The binder covered a broad, largely nonpolar surface on a DUF3617 family protein from Gammaproteobacteria. Strands rich in methionine and aromatic residues formed most of this surface, and loops and a helical stretch added further methionines and several acidic side chains.

Target sequence: MTRFRTIIAMSILCASAAQAEGIPVEPGLWEMTSTMTMPMLPQPRVTTVTECMQKSEISMDEFNTSEMDPACSFSTAEVDGNTLKWSFDCPVEGGTSHGEWEAVSEGDSVSGSGLITMSFQGQTMEMKMSWEGKRIGACP

The starting design was a minibinder of 67 residues: NAKKEFLDFLKSLPADNKYLQKPALERFEDMVENGEDEETAFKMLKSLIKVYVKMHKINMSFFKKFQ

In silico complex, binder last:
Amino acid sequence: MTRFRTIIAMSILCASAAQAEGIPVEPGLWEMTSTMTMPMLPQPRVTTVTECMQKSEISMDEFNTSEMDPACSFSTAEVDGNTLKWSFDCPVEGGTSHGEWEAVSEGDSVSGSGLITMSFQGQTMEMKMSWEGKRIGACP
Amino acid sequence: NAKKEFLDFLKSLPADNKYLQKPALERFEDMVENGEDEETAFKMLKSLIKVYVKMHKINMSFFKKFQ
């Protein structure tokens, strides 16, 4: 008298692909729109570019952090499924800057945002940026 | 002087960021008109713009690393 209990182990395919510290995307031709604001700009700056993405993931390495000031410090990338987060702290003349970045992928689309806070002589100023990307076809 | 140094800094901006020149100068003049020290206005705006330009470059270079 032996009944197999069928335990449907839903394989939670959180294959968090933390192996490359990135989030998954579909390769192809992508259109990315960036929106940036800062106190002195009367309206947000909107820029759109189109690029061929040959990789299947976005990681912190894609942000080319080596081009920032060597005195900056950066967090380890935090990947949780489709969400990528990282932060930085940079000294500036007369104060500090701190930035927090987040990106979320749905495979054929991504969105990201960043909040940069500057402290200068006891004053706090903010800059905001966001971008949205979508796959629009195959690379030429 | 600080204004001249600020103008020289604005002239040095990358081509994609030259749209900042006019609003930055207007903000500098507004800060000074409202009693801010010119050296302080220069240092604050320069720092803010440098961080902005770096983040803009990183944001726009994002896809070039996927090739």
């Amino acid at each position: 008298m032996t009944r197999f209990r069928t335990i449907i182990a839903m394989s939670i395919l959180c294959a968090s692909a933390a192996q490359a510290e990135g989030i998954p995307v579909e390769p192809g031709l992508w259109e990315m729109t960036s929106t940036m604001t800062m106190p002195m700009l009367p309206q947000p700056r909107v820029t759109t570019v189109t690029e061929c993405m040959q990789k299947s993931e976005i990681s912190m390495d894609e942000f080319n952090t080596s081009e920032m000031d060597p005195a900056c410090s950066f967090s380890t990338a935090e990947v949780d499924g489709n969400t990528l987060k990282w932060s930085f702290d940079c000294p500036v003349e007369g104060g500090t800057s701190h930035g927090e970045w987040e990106a979320v992928s749905e495979g054929d689309s991504v969105s990201g945002s960043g909040l940069i806070t500057m402290s200068f002589q006891g004053q706090t100023m903010e800059m905001k940026m966001s971008w949205e990307g979508k796959r629009i076809g195959a690379c030429p | 002087n600080a204004k001249k140094e600020f103008l020289d800094f604005l002239k040095s901006l990358p081509a994609d960021n030259k749209y900042l020149q006019k609003p930055a100068l207007e903000r500098f003049e507004d800060m000074v008109e409202n009693g801010e020290d010119e050296e302080t206005a220069f240092k604050m705006l320069k720092s803010l713009i440098k961080v902005y330009v770096k983040m803009h470059k990183i944001n726009m270079s994002f896809f070039k690393k996927f090739q």

Its third helix lay along the site, with its second helix alongside. Each variant was made from the running best and compared with it. All structures and outcomes were computed, and none was measured by experiment.

## Variant 1: L20E+M44R

Binder L20, in the second helix, touched target L41, while binder M44, in the third, lay against target F120 and M125. L20E+M44R was predicted to bind more loosely than the starting design.

The glutamate formed a salt bridge with target R45, and the arginine a hydrogen bond with target Q123. These polar links apparently did not repay the lost nonpolar packing, though neither change was tested alone.

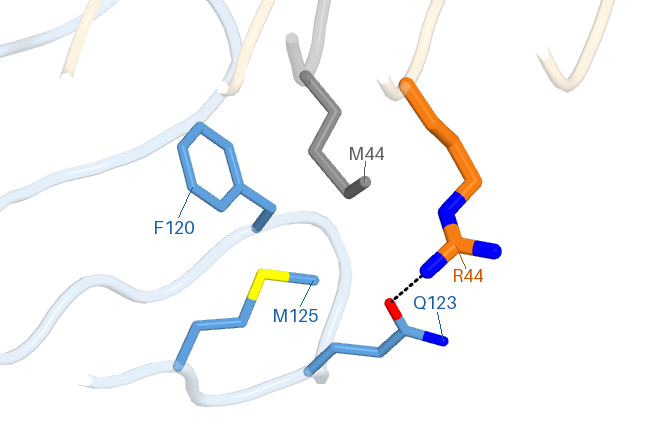
M44R beside target F120, Q123 and M125, with the old side chain gray, the new one orange and target residues blue. Throughout, dashed lines are the polar contacts of just the one model drawn; only those that persist from model to model count as bonds in the text.

## Variant 2: Y52W+N59Y

In the third helix, binder Y52 sat among target M36, M38, L41 and M127, and binder N59 hydrogen-bonded to target S34. The predicted affinity of Y52W+N59Y showed no real departure from the running best.

The tryptophan exchanged target L41 for K128 and M129, and the tyrosine traded the hydrogen bond for contact with target S34, M129 and W131. Gains and losses may have cancelled, and the pair was not kept.

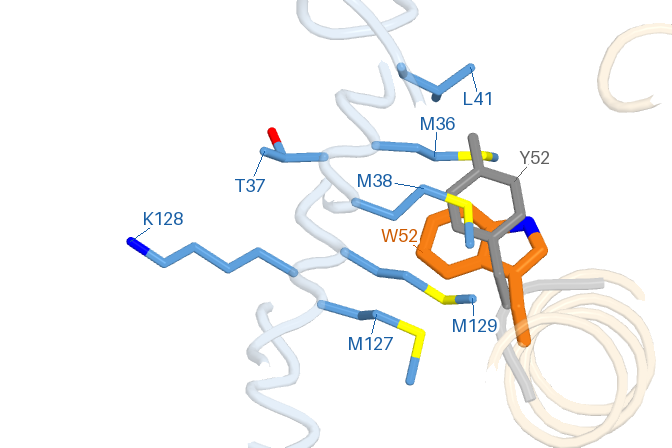
Y52W among target M36, M38, L41, M127, K128 and M129.

## Variant 3: Y52T

Y52T removed the same binder ring from its place against target M36, M38, L41 and M127. If this change were made, binding would be expected to weaken.

Threonine still reached the methionines but not target L41, and binder L48 and V51 both lost target M127. A large ring here seemed to support the neighbouring packing as well as its own.

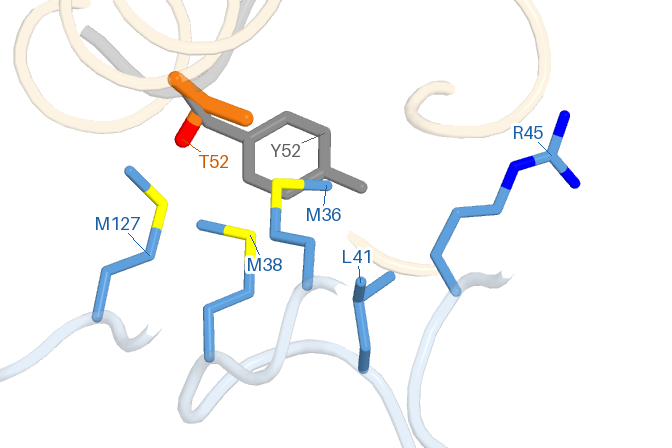
Y52T with target M36, M38, L41, R45 and M127.

## Variant 4: M55N+I58M

Further along the third helix, binder M55 contacted target F88, W101, I116 and M129, and binder I58 met target F63 and M68. The predicted effect of M55N+I58M was stronger binding, and the variant became the running best.

The asparagine retained target I116 and M129, while the new methionine kept target M68 and reached W101. Shortening one side chain may have made room for its flexible neighbour a turn away, but their contributions were not separated.

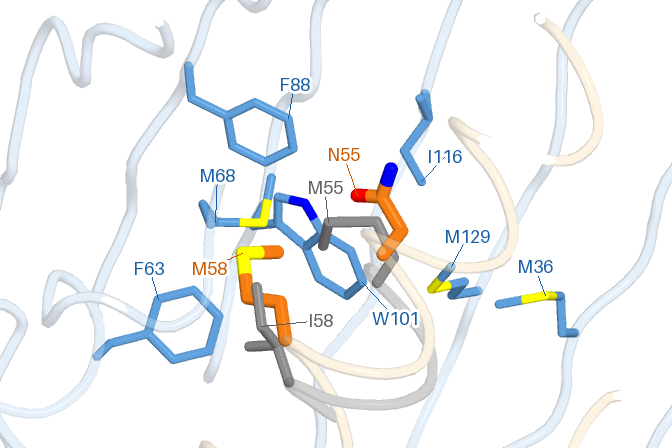
M55N+I58M with target F63, M68, F88, W101, I116 and M129.

## Variant 5: M44F+Q67V

Binder M44 rested on target F120 and M125, and the binder's terminal Q67 hydrogen-bonded to target E51. Modelling of M44F+Q67V indicated impaired binding.

Phenylalanine kept the old partners and added target M118, whereas valine only grazed E51. Either the lost hydrogen bond or a rigid ring in place of a pliable chain could have been responsible.

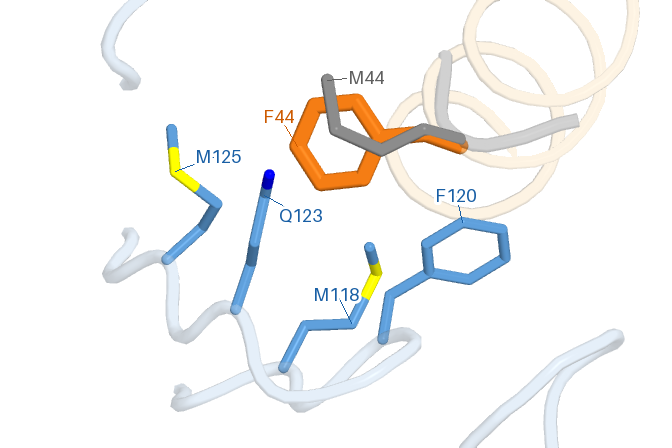
M44F beside target M118, F120, Q123 and M125.

## Variant 6: L25I

Binder L25, in the second helix, had no lasting contact with the target. L25I was flagged as probably indistinguishable from the running best.

Isoleucine likewise stayed clear of the target, although binder P23 now met target M40. A conservative exchange outside the interface presumably had little to act on, and leucine was retained.

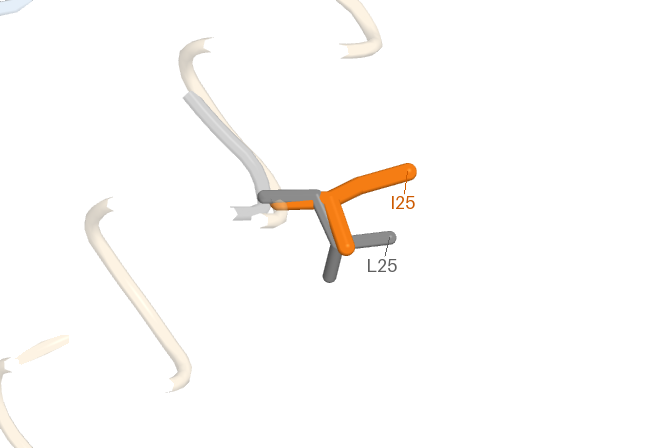
L25I, with no target residue near enough to be drawn.

## Variant 7: H56Y+K65P

Binder H56, in the third helix, touched target M36, and K65, in the binder's tail, lay against target E62. The predicted affinity of H56Y+K65P improved on the running best, and both changes were carried forward.

Tyrosine stayed on M36, and proline merely brushed target E51 and C52. Elsewhere, binder Y52 exchanged target L41 for M129, and binder F62 gained target W86. The helix may have seated better, but the changed residues' own contacts did not explain the gain.

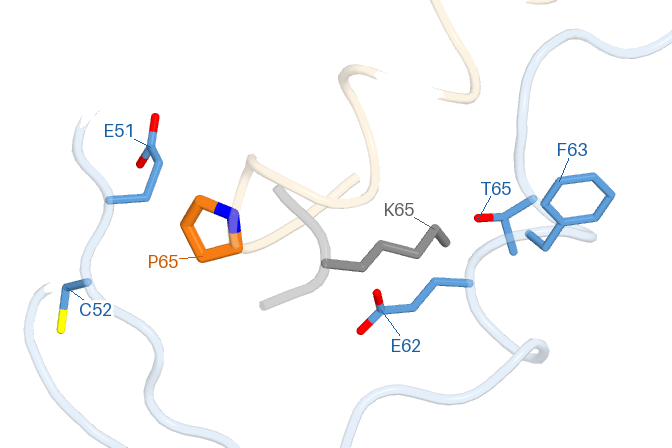
K65P near target E51, C52 and E62.

## Variant 8: K57S

Binder K57, in the third helix, formed a salt bridge with target E67. With K57S, binding would be expected to suffer.

Serine scarcely reached E67. Binder Y19 and L20 also lost target L41, and binder D16 approached the like-charged target E51. Loss of the charge pair was the simplest explanation, since serine has neither the length nor the charge to replace lysine.

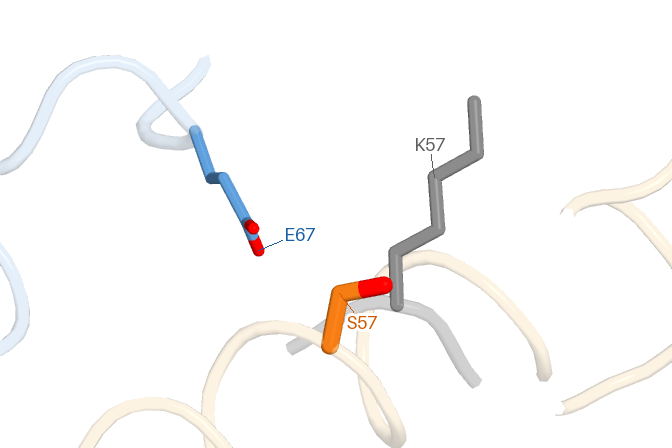
K57S opposite target E67.

## Variant 9: N59M

In the running best, binder N59 hydrogen-bonded to target S34 and W131 and touched W101 and M129. N59M was expected to strengthen binding, and it was adopted.

Methionine gave up the hydrogen bonds but stayed against all those residues and added target M36, while binder Y56 gained target M129. A flexible nonpolar chain probably suited this patch of tryptophan and methionine better than an amide, which is costly to remove from water.

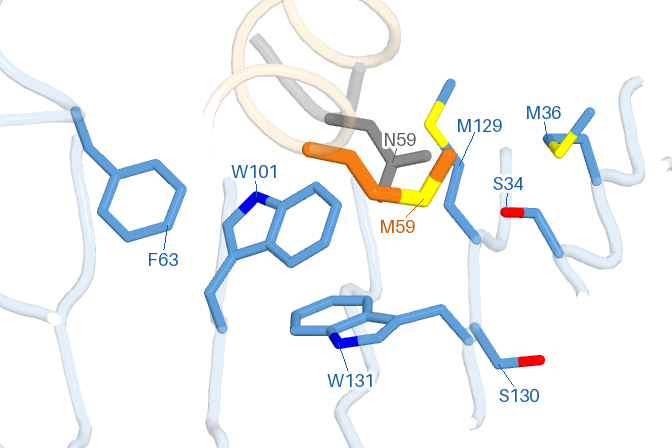
N59M among target S34, M36, W101, M129 and W131.

## Variant 10: T40S+K43N

Early in the third helix, binder T40 and K43 both leaned on target F120, and K43 also formed a salt bridge with target E93. Modelling of T40S+K43N indicated severely impaired binding.

Serine held no stable contact, asparagine only skimmed F120, and the binder's second helix lost target L41. The shorter side chains probably gave up both the charge pair and the cover over the aromatic ring, with each change's share unknown.

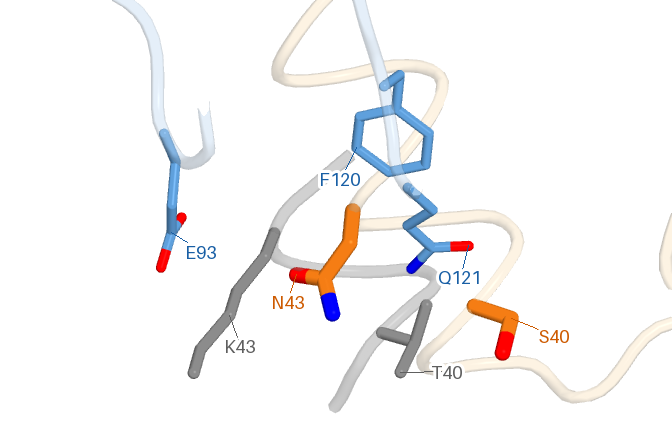
T40S+K43N beside target E93, F120 and Q121.

## Variant 11: M59V

Binder M59 spanned target S34, M36, W101, M129 and W131. The prediction flagged M59V as probably looser in binding than the running best.

Valine reached only the tryptophans. Nonpolar character alone therefore seemed insufficient: a short, branched side chain lacks the reach of methionine and is also less favorable in a helix.

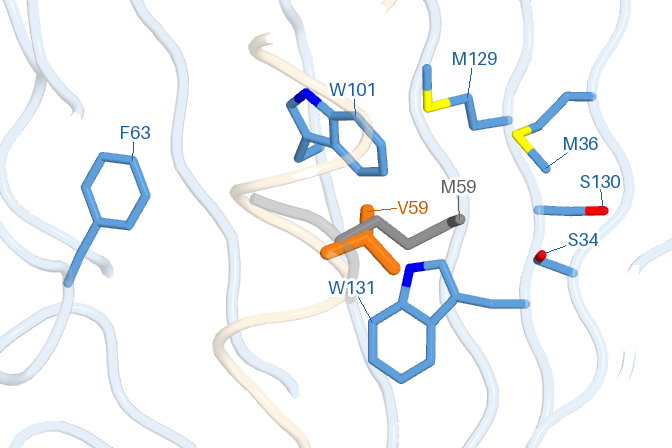
M59V with target S34, M36, W101, M129 and W131.

## Variant 12: F66N

By this stage F66, in the binder's tail, made only glancing contact with target K55 and E62. The computed affinity of F66N was about level with the running best.

Asparagine found no regular partner on the target. The ring had apparently contributed little in this design, and the change was not carried forward.

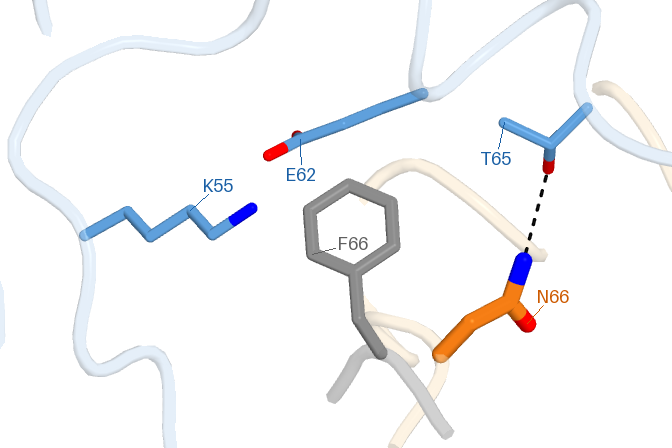
F66N near target K55, E62 and T65.

## Variant 13: S47D+K64R

Binder S47, in the third helix, hydrogen-bonded to the backbone of target E93 and touched M118, while K64 in the binder's tail just reached target E51. The predicted affinity of S47D+K64R declined steeply from the running best.

Aspartate kept the backbone bond but placed its negative charge beside that of E93, and arginine gained a salt bridge with E51. Repulsion plausibly outweighed the new pairing, although the aspartate was not tested alone.

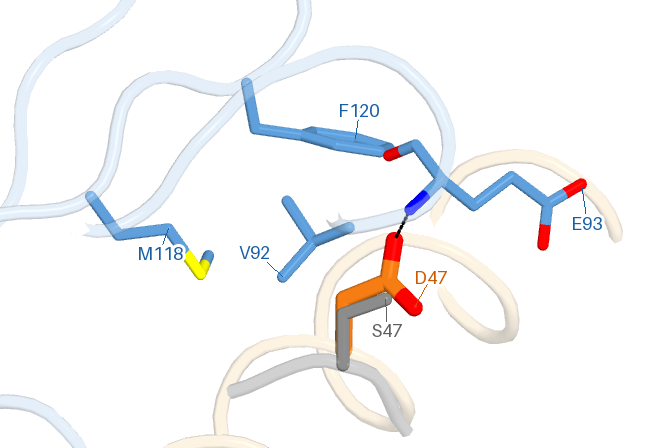
S47D beside target V92, E93, M118 and F120.

## Variant 14: S47R+F62W

Binder S47 bonded to the backbone of target E93, and binder F62, late in the third helix, nestled against target I58, F63, W86 and W131. Were S47R+F62W made, binding would be expected to be badly compromised.

Arginine lay along target E93 and F120 without the backbone bond or a salt bridge. Tryptophan kept the old ring's partners and added target L84 and A103. The lost bond or excess bulk at either position could have spoiled the fit, despite the added contacts.

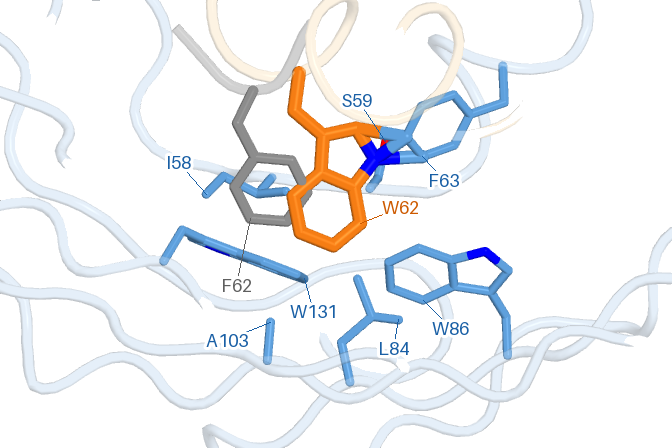
F62W among target I58, F63, L84, W86, A103 and W131.

## Variant 15: R27S

Binder R27, in the second helix, hydrogen-bonded to the backbone of target P39 and lay over M40. R27S was predicted to leave binding neither stronger nor weaker.

Serine kept only a faint touch on M40. The arginine's bond may have been worth little more than the bonds to water it replaced. The running best stayed as it was.

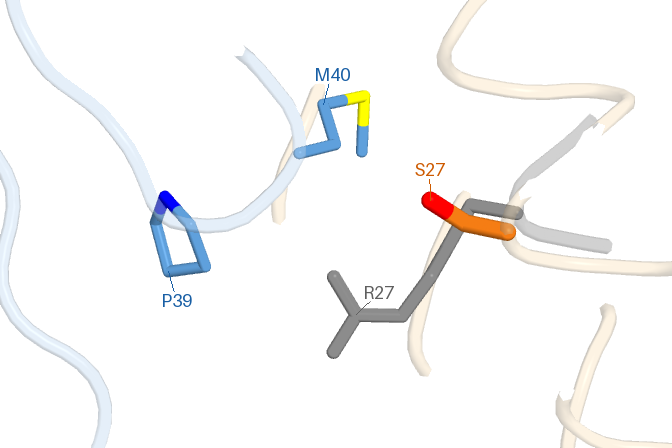
R27S near target P39 and M40.

## Variant 16: V51W+F62M

Binder V51, midway along the third helix, fitted against target S97, M118 and M127, and binder F62 against target I58, F63, W86 and W131. For V51W+F62M, the modelled binding was greatly impaired.

Tryptophan hydrogen-bonded to target S97 and spread onto I116, T117, M125 and E126, while methionine lost target I58. Binder L20, R27 and K43 also lost contacts. The large ring may have wedged the partners apart, though a cost from F62M could not be excluded.

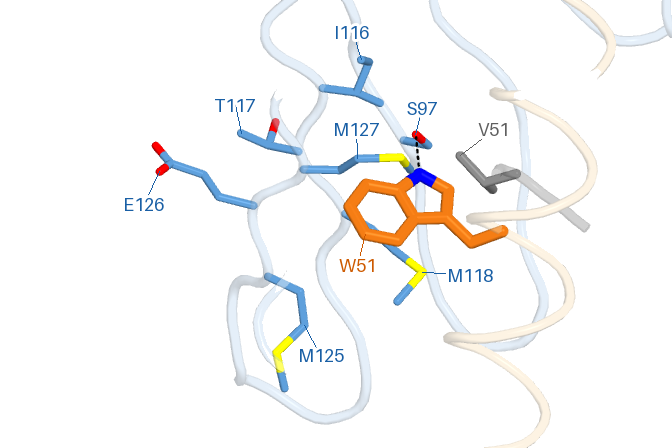
V51W against target S97, I116, M118, M125 and M127.

## Variant 17: M58S

Binder M58 now lay among target F63, W86, F88 and W101. M58S was predicted to bind much like the running best.

Of these, serine kept only target F63, and it hydrogen-bonded to that residue's backbone. The new bond may have offset the lost packing, so bulk did not appear essential here. Methionine was retained.

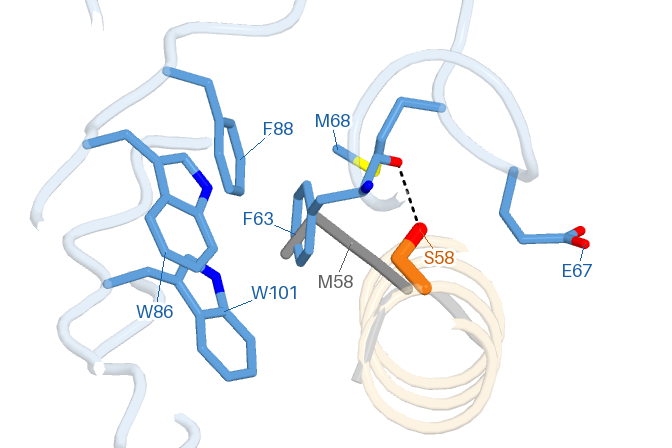
M58S with target F63, W86, F88 and W101.

## Variant 18: F62V

F62V alone replaced the binder ring that contacted target I58, F63, W86 and W131. Its predicted affinity did not depart appreciably from the running best.

Valine held target I58 and F63 but lost the tryptophans, suggesting that a smaller nonpolar group sufficed. Although not kept, it pointed toward V51W as the likelier source of the loss in V51W+F62M.

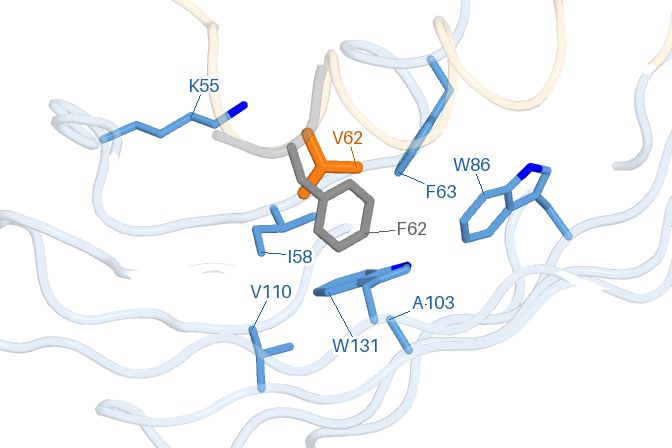
F62V with target I58, F63, W86 and W131.

## Variant 19: I49E+F62N

Binder I49, in the third helix, touched target M40, and binder F62 sat against target I58, F63, W86 and W131. If I49E+F62N were made, binding would be expected to be much weaker.

Glutamate left M40 for a salt bridge with target R45. Asparagine left the aromatic residues, touching target I58 and E62 and bonding to the backbone of S59, and binder Y19 and L20 lost target L41. Polar links again seemed a poor exchange for nonpolar packing, though neither change was isolated.

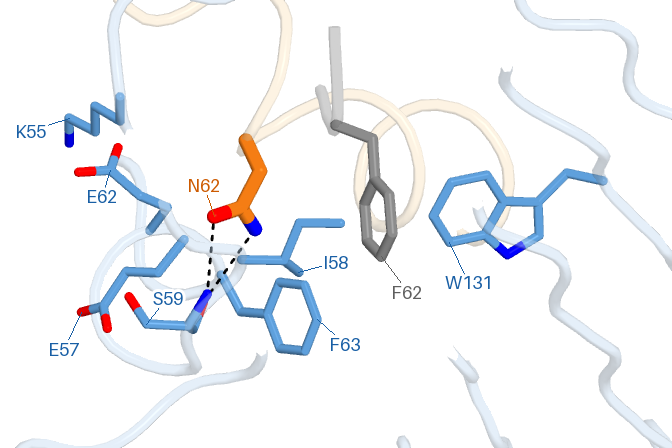
F62N near target I58, S59, E62, F63 and W131.

## The resulting design and its target

The best design overall was variant 9, which carried M55N+H56Y+I58M+N59M+K65P. It was predicted to bind far better than the start, with a confidently modelled interface.

Final sequence: NAKKEFLDFLKSLPADNKYLQKPALERFEDMVENGEDEETAFKMLKSLIKVYVKNYKMMMSFFKPFQ

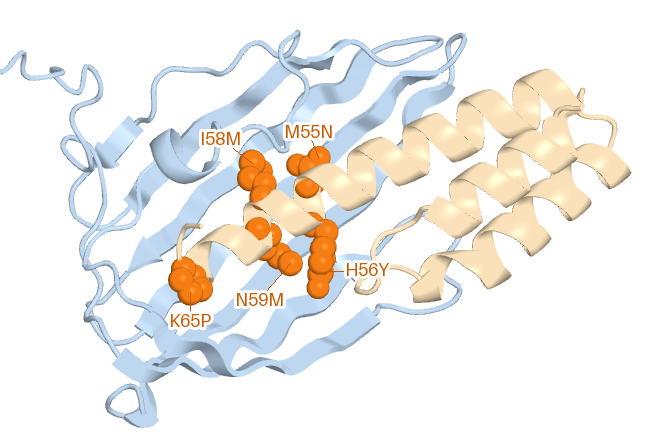
The whole final complex, with the target pale blue, the binder pale orange and the side chains that differ from the start as orange spheres.

The predictions favored a helix presenting well-fitted nonpolar side chains to the target's methionines and aromatic rings. Binder M44, L48, I49, V51, Y52, Y56 and M59 formed the middle of that face, with binder F62 and F63 at its end and Y19 and L20 on its flank. Single changes gave the clearest preferences: a long, flexible nonpolar chain at binder position 59, a large ring over threonine at 52, and a lysine at 57 to pair with target E67. Paired changes supported N55 with M58, Y56 with P65, T40 with K43, a small neutral hydrogen-bonding residue at 47 and a compact one at 51. Binder positions 25, 27, 58 and 66 tolerated the single substitutions tried, and 62 accepted valine.

The predictions disfavored variants that put charges in place of the binder's nonpolar residues at 20, 44 or 49, brought an acid beside target E93, shortened 40 and 43 together, or placed bulky side chains at 47 or 51. Against this target, a new salt bridge or a wider contact did not appear worth disturbing the existing nonpolar fit.